# Lab notebook: an antibody Fv against an XRE family transcriptional regulator

## The surface and the template

The surface that this binder covers is a mix of helix faces and loops: small alanines form shallow greasy ground, with charged side chains and exposed backbone around them. It belongs to an XRE family transcriptional regulator from Aurantimonadaceae, and the sequence shown may be only one domain of it. Proteins of this family typically bind DNA through a helix-turn-helix.

The binder is an antibody Fv. H: marks its heavy chain and L: its light chain; residues without a prefix belong to the target. Numbers run sequentially along each chain. The structures are computed models, and the effects of the mutations were determined computationally, by scoring the modelled interfaces, not by experiment.

Target sequence: MTAADVRQILAAACRTAGSAKAWAAANGCSPSYVAEVLAGTRDPGPKILDGLGVEKVVGYRRVTCPE

Starting design: VH: EVQLVESGGGLVKPGGSLRLSCAASGFTFSDLWMNWVRQAPGKGLEWVGRIQTKADGAPTDYAAPVKGRFTISRDDSKNTLYLQMNSLKSEDTAVYYCTTGPRDGRDGEYISYWGQGTLVTVSS VL: QSVLTQPPSVSGAPGQRVTISCTGSSSNIGGGLYVYWYQQLPGTAPKLIIYGNNKRPSGVPDRFSASKSGPSASLAITGLQAEDEADYYCQSYDEDLIWVPVFGTGTKVTVL

Structure prediction before any mutation:
Amino acid sequence: MTAADVRQILAAACRTAGSAKAWAAANGCSPSYVAEVLAGTRDPGPKILDGLGVEKVVGYRRVTCPE
Amino acid sequence: EVQLVESGGGLVKPGGSLRLSCAASGFTFSDLWMNWVRQAPGKGLEWVGRIQTKADGAPTDYAAPVKGRFTISRDDSKNTLYLQMNSLKSEDTAVYYCTTGPRDGRDGEYISYWGQGTLVTVSS
Amino acid sequence: QSVLTQPPSVSGAPGQRVTISCTGSSSNIGGGLYVYWYQQLPGTAPKLIIYGNNKRPSGVPDRFSASKSGPSASLAITGLQAEDEADYYCQSYDEDLIWVPVFGTGTKVTVL
Repeated sequence: MTAADVRQILAAACRTAGSAKAWAAANGCSPSYVAEVLAGTRDPGPKILDGLGVEKVVGYRRVTCPE
Repeated sequence: EVQLVESGGGLVKPGGSLRLSCAASGFTFSDLWMNWVRQAPGKGLEWVGRIQTKADGAPTDYAAPVKGRFTISRDDSKNTLYLQMNSLKSEDTAVYYCTTGPRDGRDGEYISYWGQGTLVTVSS
Repeated sequence: QSVLTQPPSVSGAPGQRVTISCTGSSSNIGGGLYVYWYQQLPGTAPKLIIYGNNKRPSGVPDRFSASKSGPSASLAITGLQAEDEADYYCQSYDEDLIWVPVFGTGTKVTVL
């Protein structure tokens, strides 16, 4: 799941709530913050992730070298 | 030092095409969404379109007057943003800027990087 | 396309205060979305002078200030100086346009 996937989920949640303002109020965020995440001005932070039921996972991947 | 340098502007007849380039340096181009903004001579700023990161599949959005005629692309290996303009009209005459738009920077202070623009003139 | 409405021009003498209004709608400023302000000196690219409604990037003098109320925002310049003669644009995002940027119509500030 990428930041773009999170933004798509957030956009859908805002449509379901009726607006970014409505979703933000229900989830303890400001509409300004929600809009900046949707506009790419900021990355989604903890309050948005919690409101969507999404967890940020930081991991490592093995680099494979094709011959 | 951050730089954005637009190029490719010029005189073109209605119905013609141009491709603009924007060469970026001094920041991590691949991490940022990029925008094109235009300004007709003596007029205000008008948003043209944007492109998200390649990591996210580089989705694009366009202003209604240019949708279907303009295409934004990026080449992260060259740190370059492009605007392909087709079916040009006289109302497309403007200085075209590439810009990051406003963005939360590393220290919590916002940045907004802009090039100096390239002039596109659409005239018979 | 949505646009934010600004007066075409304002003027003031050196040392005076001028204000620039920026009026939007319920899908942008009125919906609680942030306002940004740009200064465009003649022949140059726009420069960000206000973000997050009222915050200044480093290097922007504190005689520039801004506020927002309902669907409207305001930029104030106090202690007006000759170097402030420029075009000024507000910018927001518009929810109905899927959070794309929308700009104001622009205001020319003239120093008398």

In the starting model, H:Trp33 (CDR-H1) rests on Arg7, Ala39 and Gly40, while H:Asp56 (CDR-H2) lies against Ala4. In CDR-H3, H:Arg103, H:Asp104 and H:Tyr110 meet the stretch from Gly40 to Asp43, and H:Tyr110 also reaches Glu36. The light chain covers the alanines: L:Leu33 (CDR-L1) sits on Ala35, L:Trp99 (CDR-L3) spans Ala35, Leu38 and Ala39, and L:Glu95 (CDR-L3) sits by Ser19 and Ala20. L:Tyr34, L:Tyr36 and L:Tyr93 add polar and aromatic contacts.

Each round compares a variant with the template, the best design at that point.

## Round 1: glutamine at H:56, tyrosine at L:31

This round puts glutamine in place of H:Asp56 and tyrosine in place of L:Gly31. The pair ranks worse, and the template stays. H:Asp56 lies against Ala4, and L:Gly31 only grazes Lys21 and Pro31. Neither new side chain settles into a reliable modelled position. Tyrosine is far bulkier than glycine and may crowd this edge, but the two mutations are not separated.

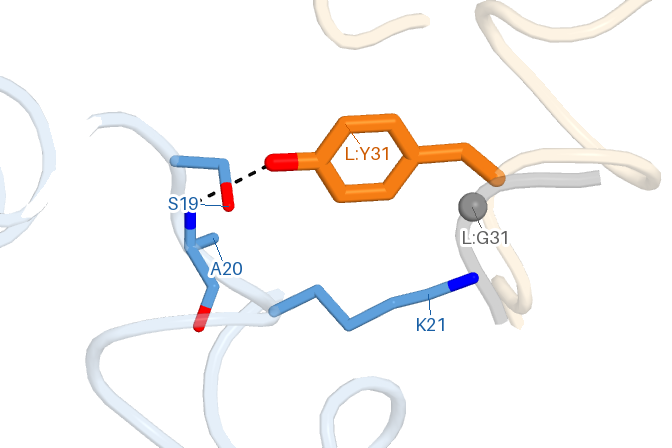
Close-up of tyrosine in place of L:Gly31 near target Ser19, Ala20 and Lys21, with the old side chain gray, the new one orange and the target's residues blue. Each close-up shows one of several predicted models, with close polar atoms joined by dashes; the text counts only contacts that most of the models share.

## Round 2: tryptophan at L:33, tyrosine at L:99

Tryptophan takes the place of L:Leu33 and tyrosine that of L:Trp99. Computed binding goes down sharply, so the template is kept. The old leucine sits on Ala35, and the old tryptophan covers Ala35, Leu38 and Ala39. The model places neither replacement with confidence. Changing the size of two neighboring greasy contacts at once may spoil their fit, though the round cannot say which change costs more.

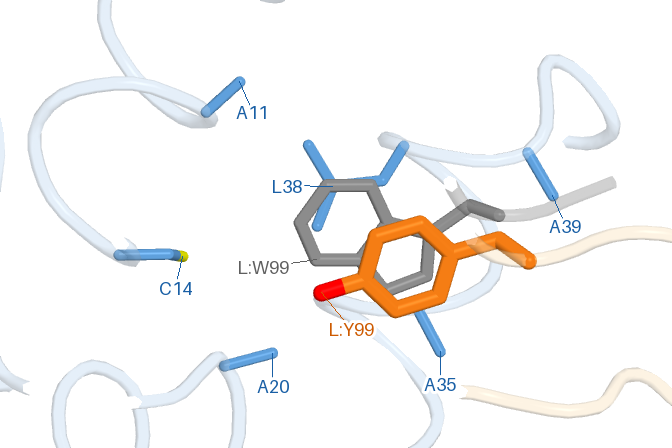
Close-up of tyrosine in place of L:Trp99, with target Ala11, Cys14, Ala20, Ala35, Leu38 and Ala39.

## Round 3: glutamine at H:33, tryptophan at H:104

Here glutamine stands in place of H:Trp33 and tryptophan in place of H:Asp104. Predicted affinity decreases by a large margin; the template is unchanged. H:Trp33 rests on Arg7, Ala39 and Gly40, and H:Asp104 shares a backbone-to-backbone hydrogen bond with Thr41. Both new residues lack a trustworthy placement. Glutamine is smaller and more polar than tryptophan, which probably suits the contact with Ala39 less well, but the share of each mutation is unknown.

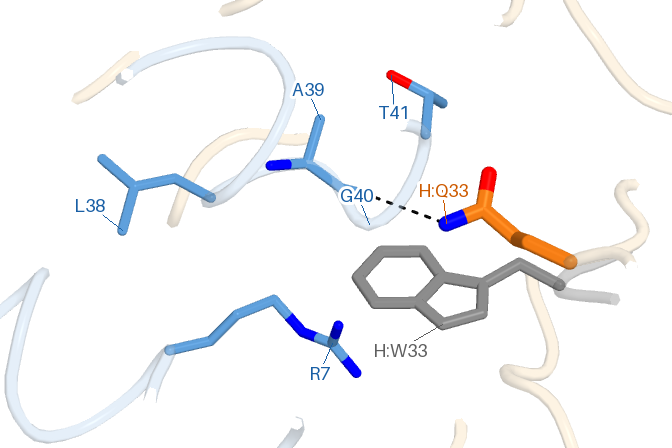
Close-up of glutamine in place of H:Trp33, with target Arg7, Leu38, Ala39, Gly40 and Thr41.

## Round 4: leucine at H:33

Leucine in place of H:Trp33 is the only mutation. The variant ranks far worse, and the template carries on. The tryptophan's contacts with Arg7, Ala39 and Gly40 have no dependable counterpart in the new model. Leucine is greasy too, so the likely shortfall is tryptophan's breadth and aromatic ring.

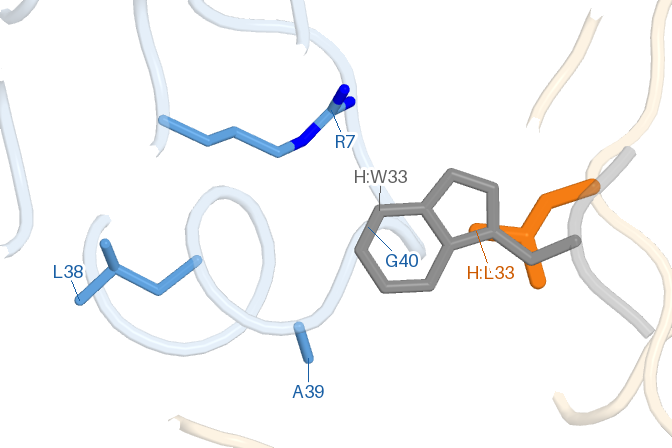
Close-up of leucine in place of H:Trp33, with target Arg7, Leu38, Ala39 and Gly40.

## Round 5: serine at H:103

Serine replaces H:Arg103, alone. Computed binding drops steeply, and the template stays. The arginine does several jobs: its side chain hydrogen-bonds to the backbone of Gly40, lies against Thr41 and forms a salt bridge with Asp43, despite sitting close to the like charge of Arg7. The serine has no confident position. It is short and uncharged, so it probably cannot stand in for that reach and charge.

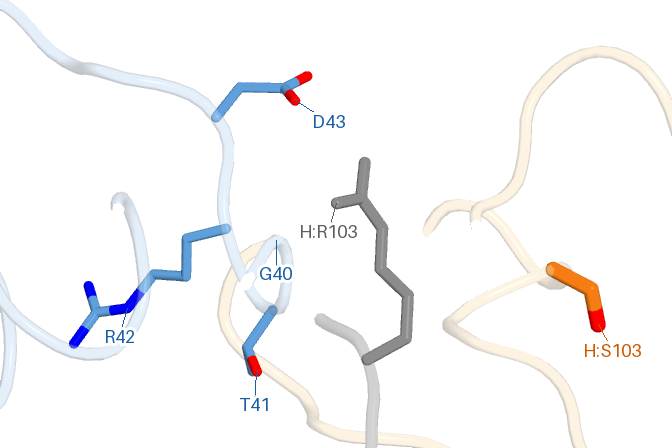
Close-up of serine in place of H:Arg103, laid onto the earlier design's pose, with target Gly40, Thr41, Arg42 and Asp43.

## Round 6: phenylalanine at H:103, aspartate at L:95

Phenylalanine goes in place of H:Arg103 and aspartate in place of L:Glu95. Predicted affinity falls heavily, and the pair is not carried forward. The arginine's links to Gly40, Thr41 and Asp43 are as in the previous round; L:Glu95 lies against Ser19 and Ala20, and its side chain hydrogen-bonds to the backbone of Ala20. Neither replacement is placed reliably. Phenylalanine offers bulk without charge, a plausible handicap here, while the effect of the shorter acid remains unisolated.

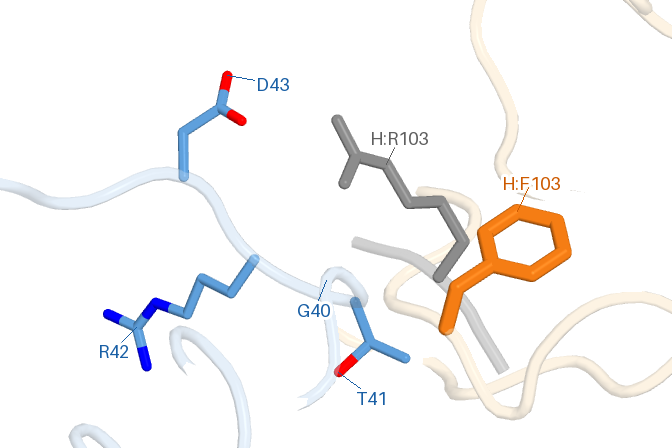
Close-up of phenylalanine in place of H:Arg103, with target Gly40, Thr41, Arg42 and Asp43.

## Round 7: lysine at L:33, tryptophan at L:34

Two neighbors in CDR-L1 change: lysine in place of L:Leu33 and tryptophan in place of L:Tyr34. The variant ranks far worse, leaving the template as it was. L:Leu33 sits on Ala35, and L:Tyr34 lies against Ser32 and Glu36. The new pair has no clear modelled arrangement. A charged lysine is probably a poor match for the alanine, but the larger ring next door could be equally to blame.

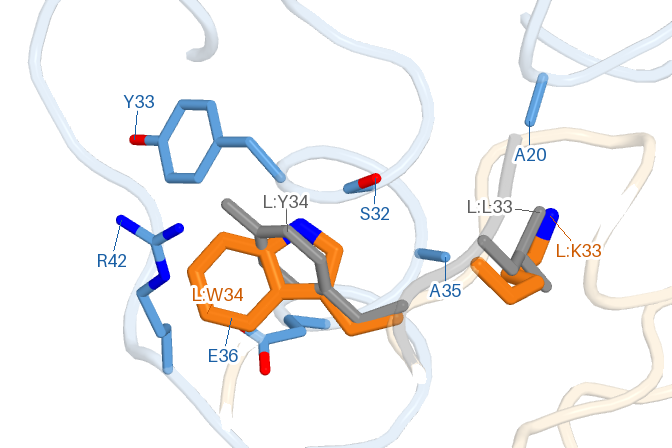
Close-up of tryptophan in place of L:Tyr34 and lysine in place of L:Leu33, laid onto the earlier design's pose, with target Ala20, Ser32, Tyr33, Ala35, Glu36 and Arg42.

## Round 8: asparagine at H:103, aspartate at L:31

Asparagine takes the place of H:Arg103 and aspartate that of L:Gly31. Computed binding goes down by a wide margin, and the template holds. The arginine's contacts with Gly40, Thr41 and Asp43 are at stake, whereas L:Gly31 has only slight contact with Lys21 and Pro31. Both new side chains are left without a firm position. Asparagine is polar but shorter and uncharged, which may explain part of the loss; aspartate's part cannot be told.

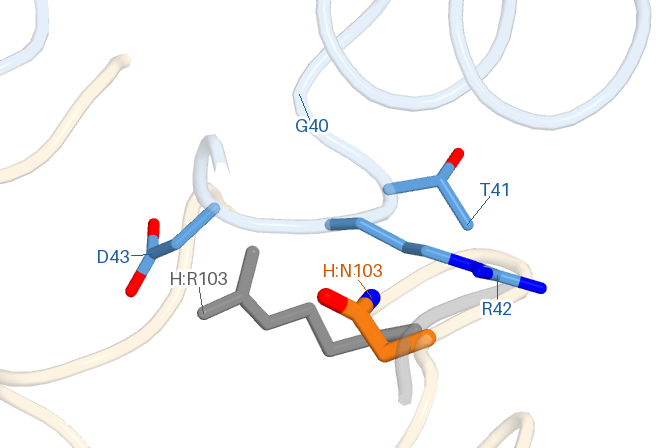
Close-up of asparagine in place of H:Arg103, with target Gly40, Thr41, Arg42 and Asp43.

## Round 9: phenylalanine at H:110, arginine at L:95

Phenylalanine stands in place of H:Tyr110 and arginine in place of L:Glu95. Predicted affinity decreases greatly, and the template remains. H:Tyr110 hydrogen-bonds to Glu36 and Arg42 and rests on Glu36 and Thr41; L:Glu95 engages Ser19 and Ala20. Neither new residue has a credible pose. Phenylalanine lacks the hydroxyl and arginine reverses a charge, so either could contribute.

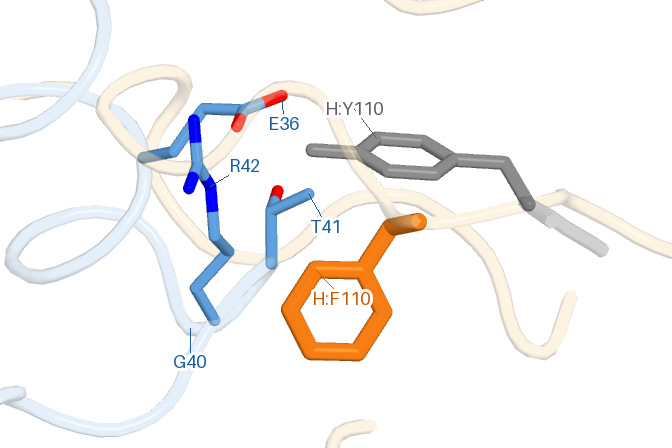
Close-up of phenylalanine in place of H:Tyr110, laid onto the earlier design's pose, with target Glu36, Gly40, Thr41 and Arg42.

## Round 10: tyrosine at L:33

Tyrosine in place of L:Leu33 is tried by itself. It ranks better and becomes the new template. The leucine touches only Ala35. The tyrosine covers Ala20, Pro31 and Ala35, and its side chain hydrogen-bonds to the backbone of Lys21. Elsewhere, H:Asp104 now lies against Arg42. The likely benefit is an aromatic ring for the greasy ground plus a hydroxyl for the exposed backbone.

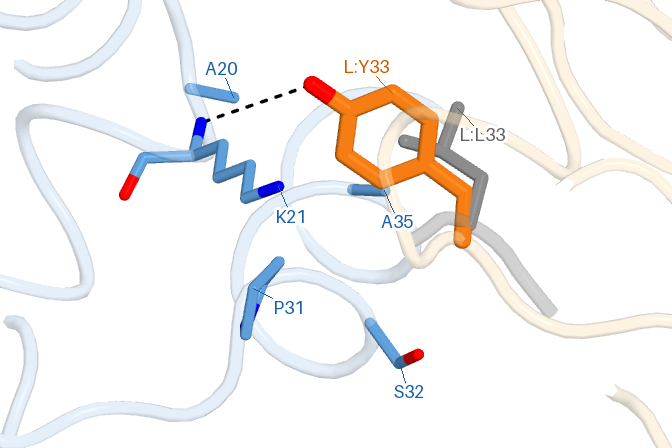
Close-up of tyrosine in place of L:Leu33, with target Ala20, Lys21, Pro31, Ser32 and Ala35.

## Round 11: histidine at H:110

Histidine replaces H:Tyr110 in the new template. The variant ranks worse, so it is set aside. Histidine keeps a hydrogen bond to Glu36 but loses the one to Arg42 and the contact surface on Glu36 and Thr41. H:Arg103 gains a hydrogen bond to the backbone of Thr41, which does not make up the difference. The smaller ring probably covers too little.

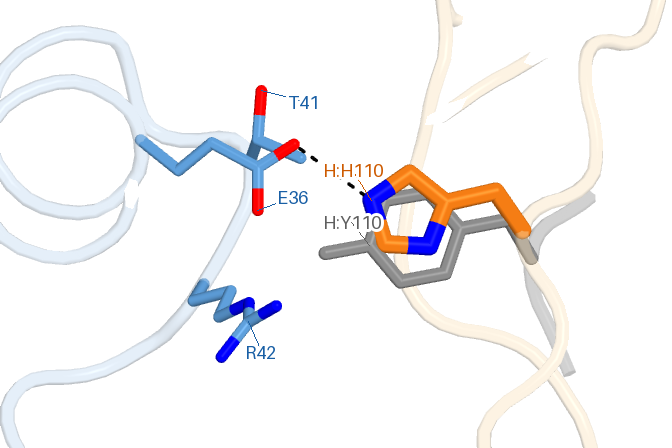
Close-up of histidine in place of H:Tyr110, with target Glu36, Thr41 and Arg42.

## Round 12: lysine at H:103, isoleucine at H:104

Lysine takes the place of H:Arg103 and isoleucine that of H:Asp104. Computed binding goes up, and the pair enters the template. Lysine keeps the side-chain hydrogen bond to the backbone of Gly40, but the salt bridge with Asp43 and the contact with Thr41 are no longer seen, nor is the close approach to Arg7. Isoleucine retains both the backbone pairing with Thr41 and the contact with Arg42. Lysine's length and positive charge may be why it is tolerated, but the contacts do not explain the gain itself, nor which mutation brings it.

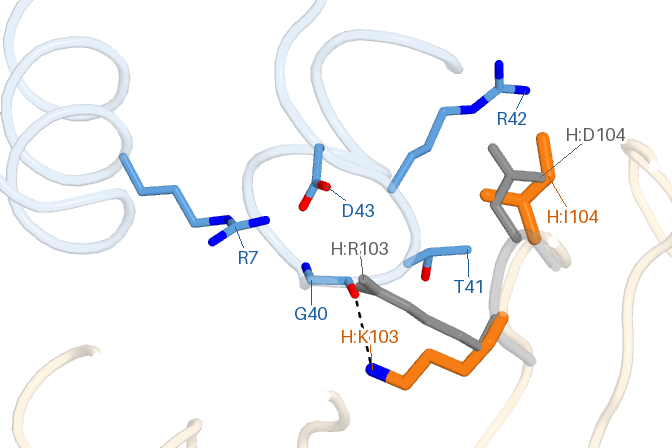
Close-up of lysine in place of H:Arg103 and isoleucine in place of H:Asp104, with target Arg7, Gly40, Thr41, Arg42 and Asp43.

## Round 13: asparagine at L:95, leucine at L:99

Asparagine goes in place of L:Glu95 and leucine in place of L:Trp99. The result ranks far worse, and the template is retained. L:Glu95 holds Ser19 and Ala20, while L:Trp99 now covers Ala20 as well as Ala35, Leu38 and Ala39. Neither substitute is modelled with confidence. Leucine is narrower than tryptophan and probably covers less of this ground, but the lost acid is an equally open suspect.

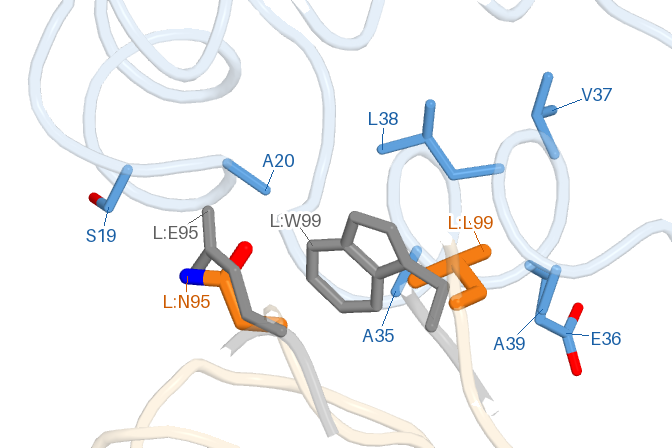
Close-up of leucine in place of L:Trp99 and asparagine in place of L:Glu95, laid onto the earlier design's pose, with target Ser19, Ala20, Ala35, Glu36, Val37, Leu38 and Ala39.

## Round 14: phenylalanine at L:33, glycine at L:95

Phenylalanine replaces L:Tyr33, and glycine replaces L:Glu95. Predicted affinity plunges; the template does not change. The tyrosine rests on Ala20, Pro31 and Ala35 and bonds to the backbone of Lys21, while the glutamate bonds to that of Ala20. The new residues have no reliable placement. Both mutations remove a polar group that was hydrogen-bonding, a likely cost, though not one that can be divided between them.

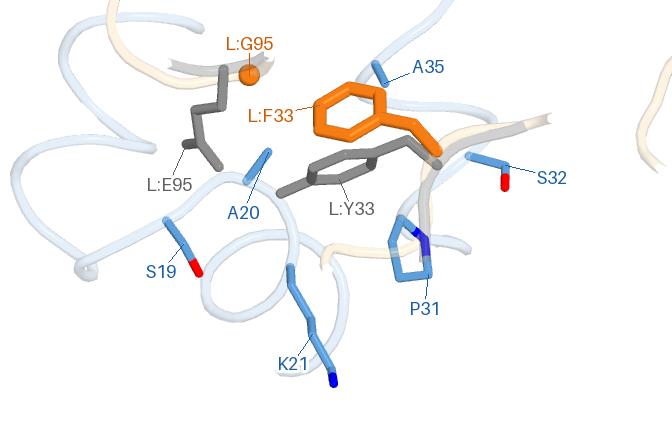
Close-up of phenylalanine in place of L:Tyr33 and glycine in place of L:Glu95, laid onto the earlier design's pose, with target Ser19, Ala20, Lys21, Pro31, Ser32 and Ala35.

## Round 15: tyrosine at H:56, phenylalanine at H:110

Tyrosine stands in place of H:Asp56 and phenylalanine in place of H:Tyr110. Computed binding goes down strongly, and the template is kept. H:Asp56 touches Ala4; H:Tyr110 bonds to Glu36 and Arg42 and lies over Glu36 and Thr41. Neither replacement finds a dependable position. The missing hydroxyl at H:110 is a reasonable suspect, but the bulkier residue at H:56 may matter too.

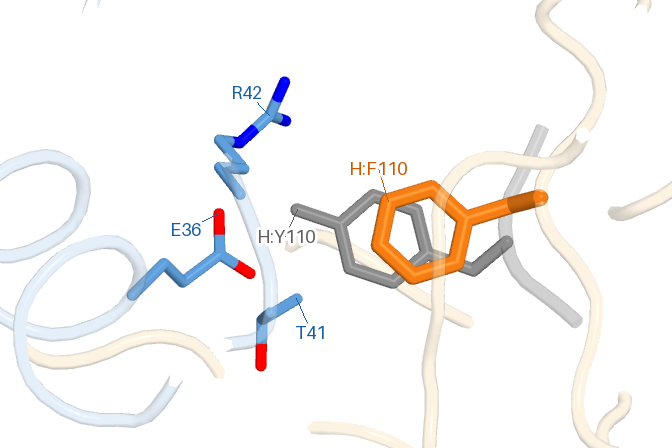
Close-up of phenylalanine in place of H:Tyr110, with target Glu36, Thr41 and Arg42.

## Round 16: serine at L:34, phenylalanine at L:93

Serine takes the place of L:Tyr34 and phenylalanine that of L:Tyr93. The pair ranks better and is carried forward. Serine keeps its backbone hydrogen bond to Ser32 and gains a hydrogen bond to Glu36, which it still touches. Phenylalanine stays on Ala39 but gives up the hydrogen bond to Thr41. Nearby, L:Tyr33 now also touches Lys21, while H:Tyr110 loses its bond to Arg42. Small, polar serine seems to suit Glu36, but the gain belongs to the pair.

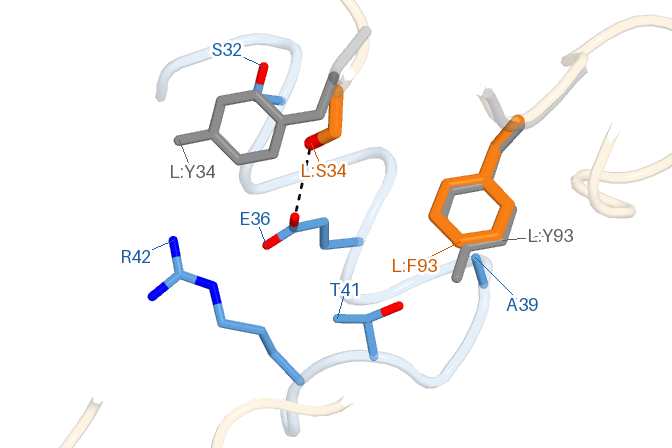
Close-up of serine in place of L:Tyr34 and phenylalanine in place of L:Tyr93, with target Ser32, Glu36, Ala39, Thr41 and Arg42.

## Round 17: leucine at H:33

Leucine again replaces H:Trp33, now in the updated template. It ranks far worse, and the template stands. This time the leucine is placed, but it has only a faint contact with Ala39; those with Arg7 and Gly40 are gone. As in Round 4, a narrower side chain without a ring probably covers too little.

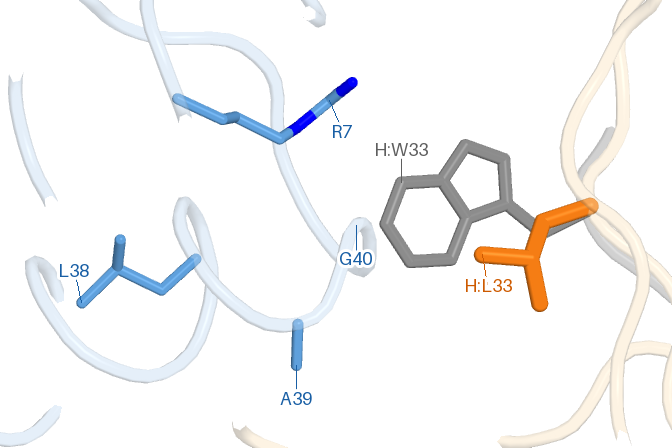
Close-up of leucine in place of H:Trp33, with target Arg7, Leu38, Ala39 and Gly40.

## The best design

The best design is the template from Round 16. It carries L:Tyr33, H:Lys103, H:Ile104, L:Ser34 and L:Phe93, and its computed binding is far better than that of the starting design.

Final design: VH: EVQLVESGGGLVKPGGSLRLSCAASGFTFSDLWMNWVRQAPGKGLEWVGRIQTKADGAPTDYAAPVKGRFTISRDDSKNTLYLQMNSLKSEDTAVYYCTTGPKIGRDGEYISYWGQGTLVTVSS VL: QSVLTQPPSVSGAPGQRVTISCTGSSSNIGGGYSVYWYQQLPGTAPKLIIYGNNKRPSGVPDRFSASKSGPSASLAITGLQAEDEADYYCQSFDEDLIWVPVFGTGTKVTVL

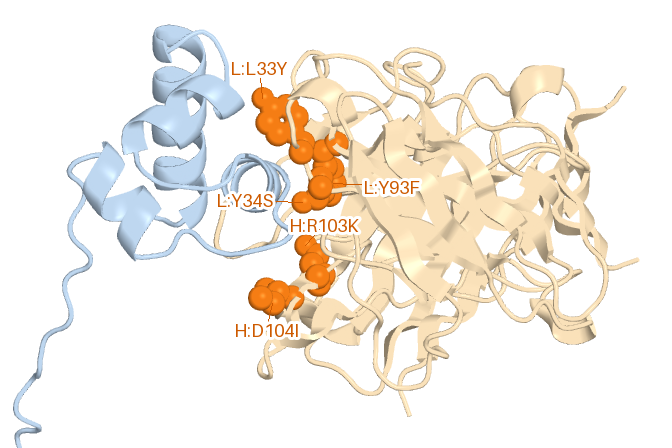
The whole final complex, with the target pale blue, the binder pale orange and the side chains that differ from the start shown as orange spheres.

## What this target wants from a binder

The predictions favor broad aromatic side chains over the alanine-rich ground. H:33 wants tryptophan: leucine fails alone in two templates. L:99 also appears to want it, though tyrosine and leucine were tried there only alongside other mutations. At L:33, tyrosine beats leucine on its own, joining a ring to a backbone hydrogen bond. Tryptophan, lysine and phenylalanine there all sit in losing pairs, so their individual costs are unknown.

Around Gly40 and Thr41, the predictions favor a long, positively charged side chain at H:103. Serine alone is a large loss, and phenylalanine and asparagine fail in company; lysine succeeds together with isoleucine at H:104. H:110 favors tyrosine, since histidine alone is worse and phenylalanine loses in both of its pairs.

L:95 is best left as glutamate, by Ser19 and the backbone of Ala20: aspartate, arginine, asparagine and glycine all appear in heavily losing pairs, never alone. Serine at L:34 and phenylalanine at L:93 are favored as a pair. Changes at H:56 and L:31 appear only in losing pairs, so keeping aspartate and glycine is the cautious choice. Above all, the predictions advise against trimming the large aromatic contacts or removing the positive charge at H:103.